A nanobody against an actinomycete thioredoxin

The starting design was a nanobody that lay across a strand and a neighbouring helix of its target, a thioredoxin from Actinomycetes. Nothing here was measured: structures and outcomes alike are model predictions.

Target sequence: MATTELTADTIQKTITENDIVLVDFWADWCGPCKRFGPIFEQSSESHPDVVHAKVDTEAEQQLAAELQITSIPTLMAFREGILVFNQAGALPAPALEQVVDAVKALDMDDVRAQIAAAGAAQS

Starting nanobody: QVQLVESGGGLVQPRGSLRLSCAASGFTKPPLSMSWYRQAPGKEREMVSTIYSAGDETNYSDSVKGRFTISRDNAKNTVYLHMNSLKPEDTAVYYCNATFLYGNPWGQGTQVTVSS

Numbering runs sequentially along each chain, not by an antibody scheme. The nanobody's CDR3 followed the target strand from V84 to Q87 and reached helical residues beyond it. CDR2 covered the target's P92, P94, A95 and Q98, while CDR1 touched F85, Q87 and Q98. Each round changed the nanobody and was compared with the baseline, the best design up to that point. Only predicted improvements were carried forward.

The run began with L101→F in CDR3, where the leucine packed against the target's F85, A102 and L106. Following this change, the target was predicted to be bound less well than by the baseline. The model could not settle on a pose, perhaps because a rigid ring was too bulky for that hydrophobic patch.

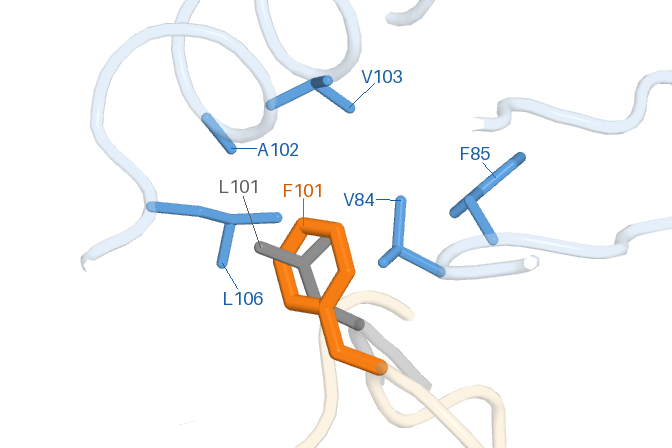
L101→F near the target's F85, A102 and L106, with the old side chain gray, the new one orange and target residues blue. Dashes in these pictures mark polar contacts in a single prediction; the discussion ignores those that don't recur across predictions.

Next came S53→G in CDR2, at a serine that hydrogen-bonded to the target's Q98. The model estimated that this diminished binding, and it gave no reliable pose. Glycine has no side chain to make that bond, and it may also have left the loop too flexible.

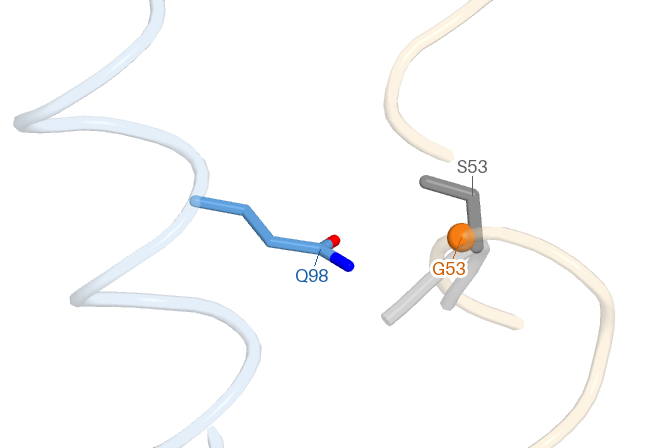
S53→G beside the target's Q98.

T50→L replaced a CDR2 threonine that only grazed the target's Q87. The variant showed a predicted loss in affinity and could not be placed with confidence. A branched, nonpolar side chain may have sat poorly next to the glutamine.

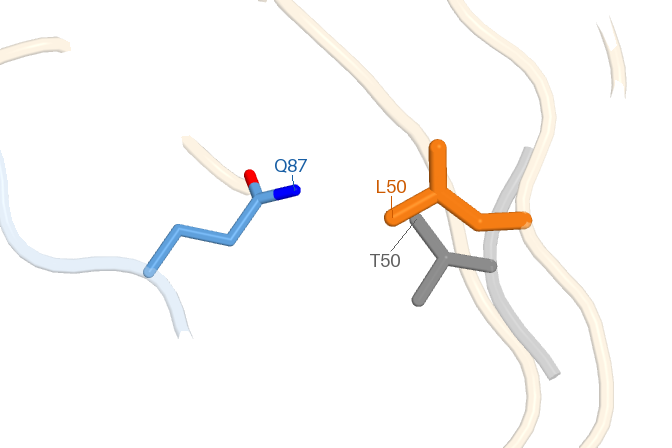
T50→L beside the target's Q87.

The same threonine was then tried as T50→Q. This appeared to have little effect on predicted binding, so the threonine stayed. The glutamine hydrogen-bonded to the backbone of the target's A88, while the nanobody's E57 lost contact with P94. There was evidently room for a longer side chain if it was flexible and polar, though the new bond brought no net gain.

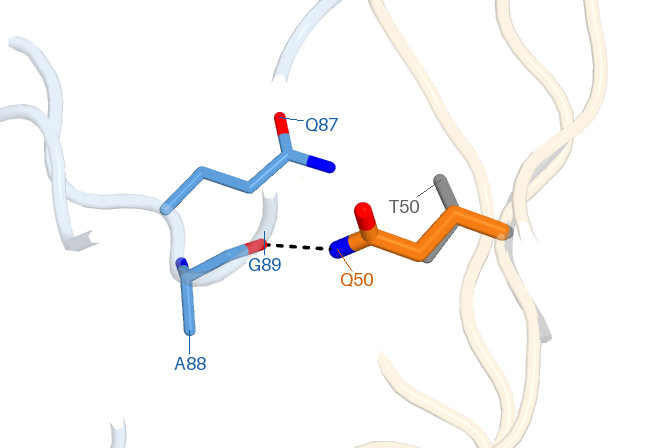
T50→Q with the target's Q87, A88 and G89.

N104→K altered a CDR3 asparagine that hydrogen-bonded to the backbone of the target's N86. With lysine there, the target was expected to be bound more weakly, and no dependable pose emerged. A short amide can meet a strand edge at close range, which a long, charged side chain probably could not reproduce.

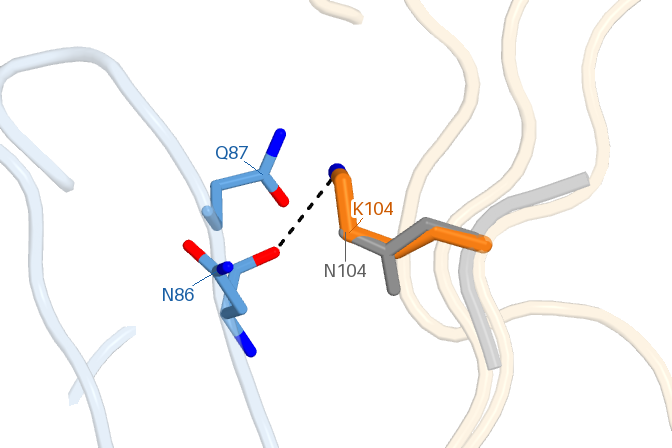
N104→K with the target's N86 and Q87.

The next round combined S53→D, T99→V and Y102→V. The serine had bonded to the target's Q98, and the threonine had packed on F85 and Q87. The tyrosine had paired backbone to backbone with V84, packed against V84, V111 and Q114, and hydrogen-bonded to Q114. The model estimated that the trio boosted binding, and it became the baseline.

D53 kept the bond to Q98, and V99 the same packing partners. V102 gave up Q114 but retained the backbone pairing and its contacts with V84 and V111. Elsewhere, the nanobody's L101 gained the target's V103, and E57 lost P94. Valine favors strand geometry and could suit the nonpolar surface around V84 and F85, but no single change can be given the credit.

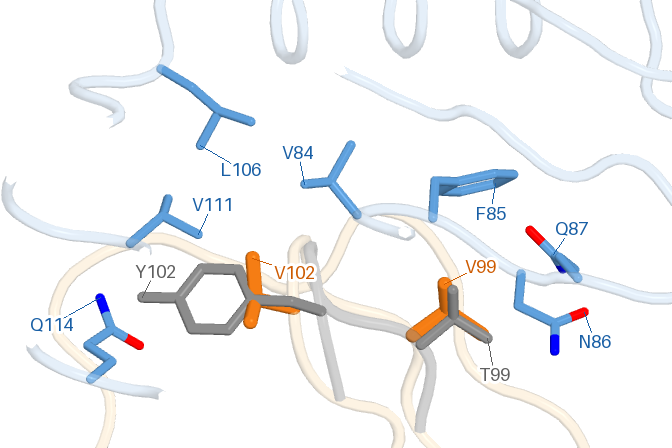
Y102→V and T99→V with target residues including V84, F85, Q87, V111 and Q114.

E57→D shortened a CDR2 glutamate that rested on the target's P92. The computed affinity was essentially unchanged, and the glutamate stayed. Aspartate still reached P92, and the nanobody's V102 picked up the target's I115. Side-chain length seemed to matter little between these two acids.

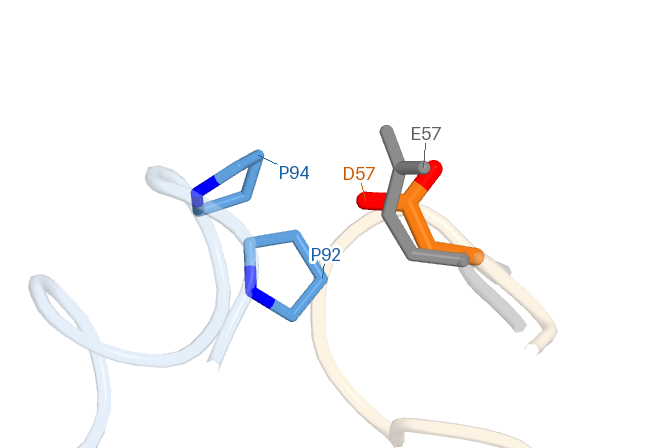
E57→D near the target's P92 and P94.

N59→K replaced an asparagine that hydrogen-bonded to the backbone of the target's A90. In the model this appeared to make no real difference to binding, and it was not kept. Lysine bonded to the same backbone, suggesting that this site could accept quite different donors.

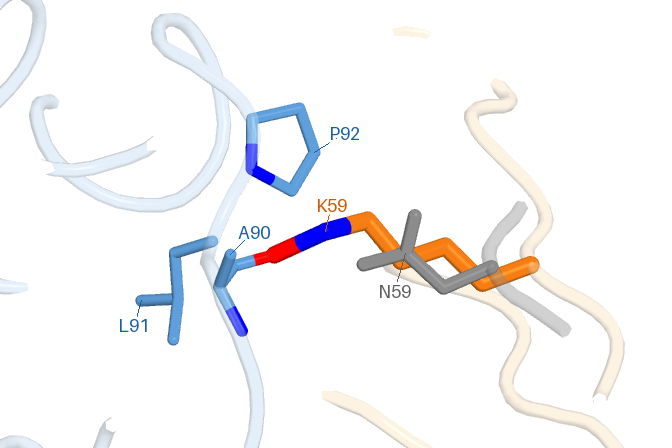
N59→K with the target's A90, L91 and P92.

D53→Y exchanged the aspartate bonded to the target's Q98 for an aromatic residue. The target was predicted to be bound about as well as by the baseline, which kept its aspartate. Tyrosine made no lasting contact, so that hydrogen bond looked dispensable. The earlier setback with glycine may therefore have owed more to loop flexibility than to the missing bond.

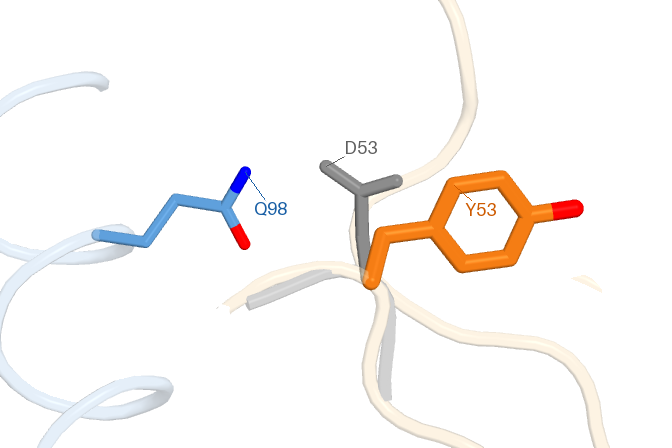
D53→Y beside the target's Q98.

Next door, Y52→I replaced a tyrosine lying against the target's P92 and A95. The model estimated that this sharply diminished binding, and it no longer found a convincing pose. Aromatic rings pack well against proline, and a shorter, branched side chain probably could not cover the same surface.

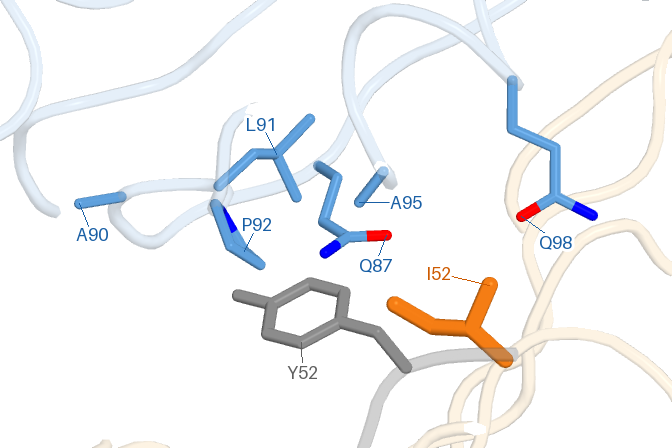
Y52→I with target residues including L91, P92 and A95.

D56→G changed a CDR2 aspartate that had no persistent contact with the target. The variant showed a predicted gain in affinity and became the baseline. Glycine made no steady contact either, so the contacts do not explain the result. It may have eased a turn in the loop, or removed an unhelpful charge near an acidic target.

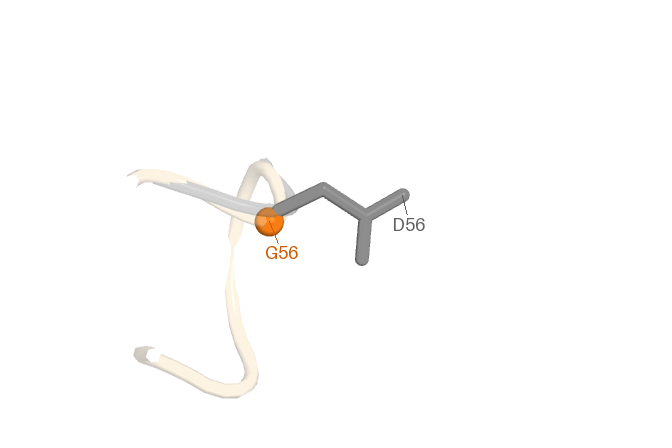
D56→G, with no target residue close enough to be drawn.

S35→P, L101→R and N104→D were then made together. The serine had brushed the target's Q87, the leucine had packed on F85, A102, V103 and L106, and the asparagine had bonded to the N86 backbone. The combination appeared to impair predicted binding severely, leaving no trustworthy pose. Proline could disturb the nanobody's own strand, arginine would put a charge in a hydrophobic patch, and aspartate lacks the amide's hydrogen-bond donor. Their effects cannot be separated.

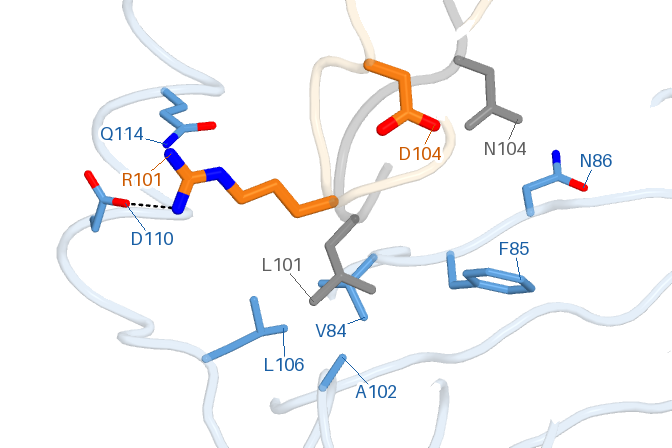
L101→R and N104→D with target residues including F85, N86, A102 and L106.

V99→F changed the valine that packed on the target's F85 and Q87. Following this change, the target was predicted to be bound far less well, and the model could not place the nanobody reliably. Threonine and valine, similar in size, had both fitted here, so the ring was probably too large.

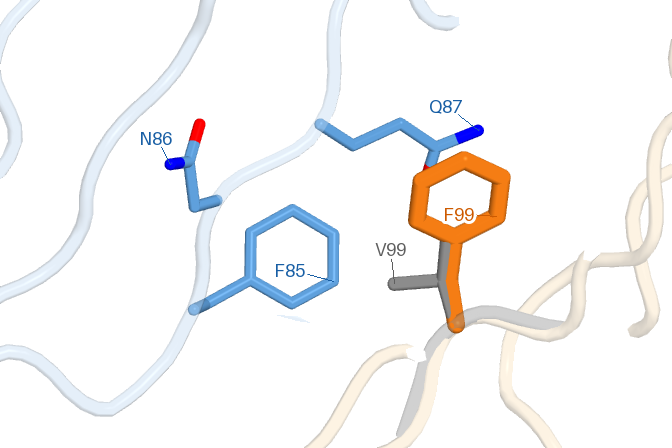
V99→F with the target's F85, N86 and Q87.

G103→I added a side chain at a CDR3 position with no steady target contact. The model estimated that this strengthened binding, and it joined the baseline. The isoleucine only skimmed the target's Q114, which seems too little to explain the gain. Replacing glycine with a beta-branched residue may have steadied the loop between the nanobody's V102 and N104, both bonded to the target's backbone.

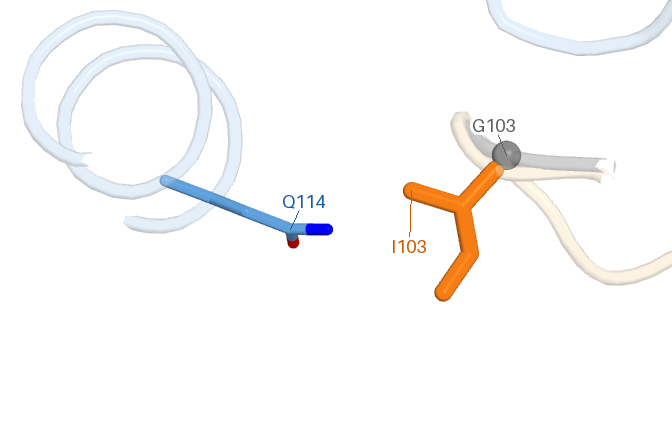
G103→I near the target's Q114.

Another round combined K29→S, E57→R and V99→I. The CDR1 lysine had no lasting target contact, the glutamate lay on the target's P92, and the valine on F85 and Q87. The variant showed a large predicted loss in affinity. S29 stayed clear of the target, and R57 and I99 kept the same partners, but the pose shifted. Extra bulk at 99 would fit the phenylalanine result, though the charge reversal at 57 or the change at 29 could also have been responsible.

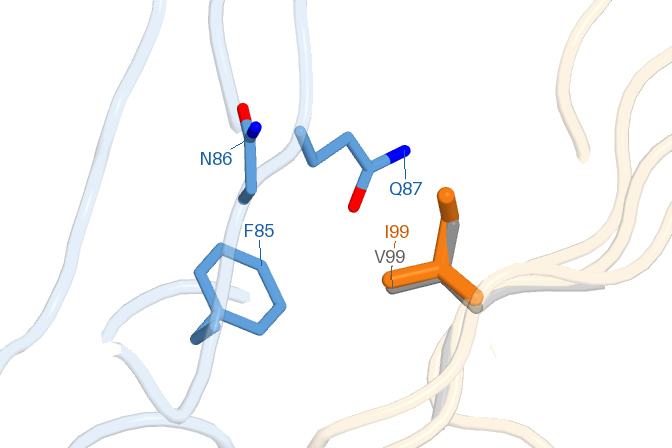
V99→I with the target's F85, N86 and Q87.

S33→Y, Y52→F and N104→H followed as a set. The serine had hydrogen-bonded to the target's Q87, the tyrosine by now packed on L91, P92 and A95, and the asparagine bonded to the N86 backbone. Together they appeared to weaken predicted binding greatly, and the pose became uncertain. Rings at 33 and 104 might have crowded close polar contacts, so this round cannot tell us whether Y52 needed its hydroxyl.

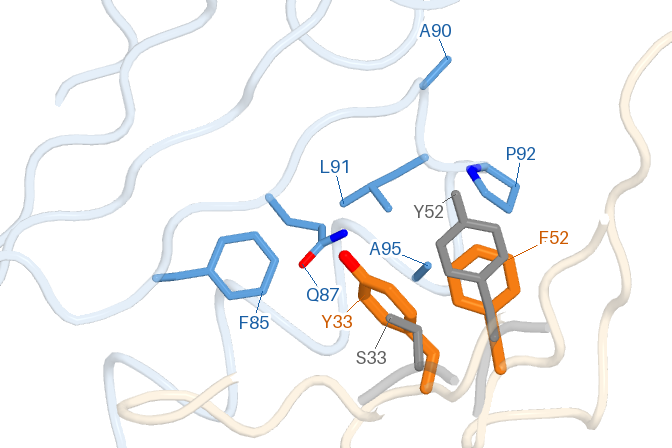
Y52→F and S33→Y with target residues including Q87, L91, P92 and A95.

L101→V shortened the leucine that packed on the target's F85, A102, V103 and L106. The target was expected to be bound less well than by the baseline. Valine still touched A102 and L106 but lost F85 and V103. Taken with the phenylalanine result, this suggested a site that needed leucine's reach but could not take a ring.

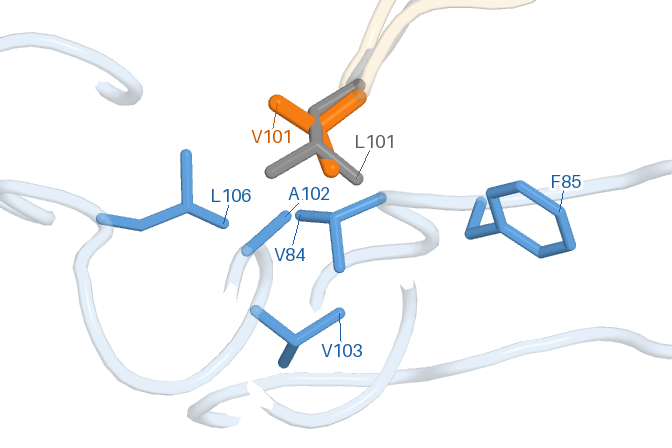
L101→V with the target's F85, A102, V103 and L106.

The best design carried S53→D, D56→G, T99→V, Y102→V and G103→I. It was predicted to bind far better than the starting nanobody, and its interface was modelled with confidence.

Final nanobody: QVQLVESGGGLVQPRGSLRLSCAASGFTKPPLSMSWYRQAPGKEREMVSTIYDAGGETNYSDSVKGRFTISRDNAKNTVYLHMNSLKPEDTAVYYCNAVFLVINPWGQGTQVTVSS

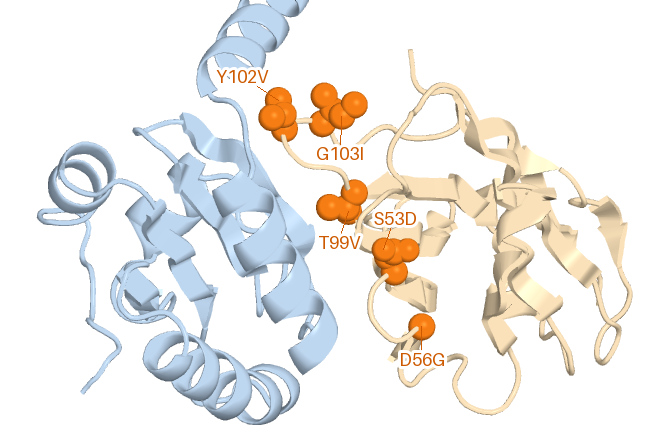
The final complex, with the target pale blue, the nanobody pale orange and the side chains that differ from the start as orange spheres.

For this target, the predictions favor a CDR3 fitted closely to the strand from V84 to Q87 and the hydrophobic patch beside it. On the binder, that means a small side chain such as valine at 99 against F85 and Q87, and leucine at 101 against F85, A102, V103 and L106. Valine at 102 preserves the backbone pairing with V84, isoleucine is preferred to glycine at 103, and asparagine at 104 bonds to the N86 backbone.

On the other side of the interface, they favor tyrosine at 52 over the target's L91, P92 and A95, and glycine at 56. The binder's L32, S33 and A54 also held their contacts, but none was changed alone. There is some latitude, with tyrosine tolerated at 53, aspartate at 57, lysine at 59 and glutamine at 50. The predictions argue against phenylalanine at 99 or 101, a shorter side chain at 101, isoleucine at 52, leucine at 50, glycine at 53 and lysine at 104.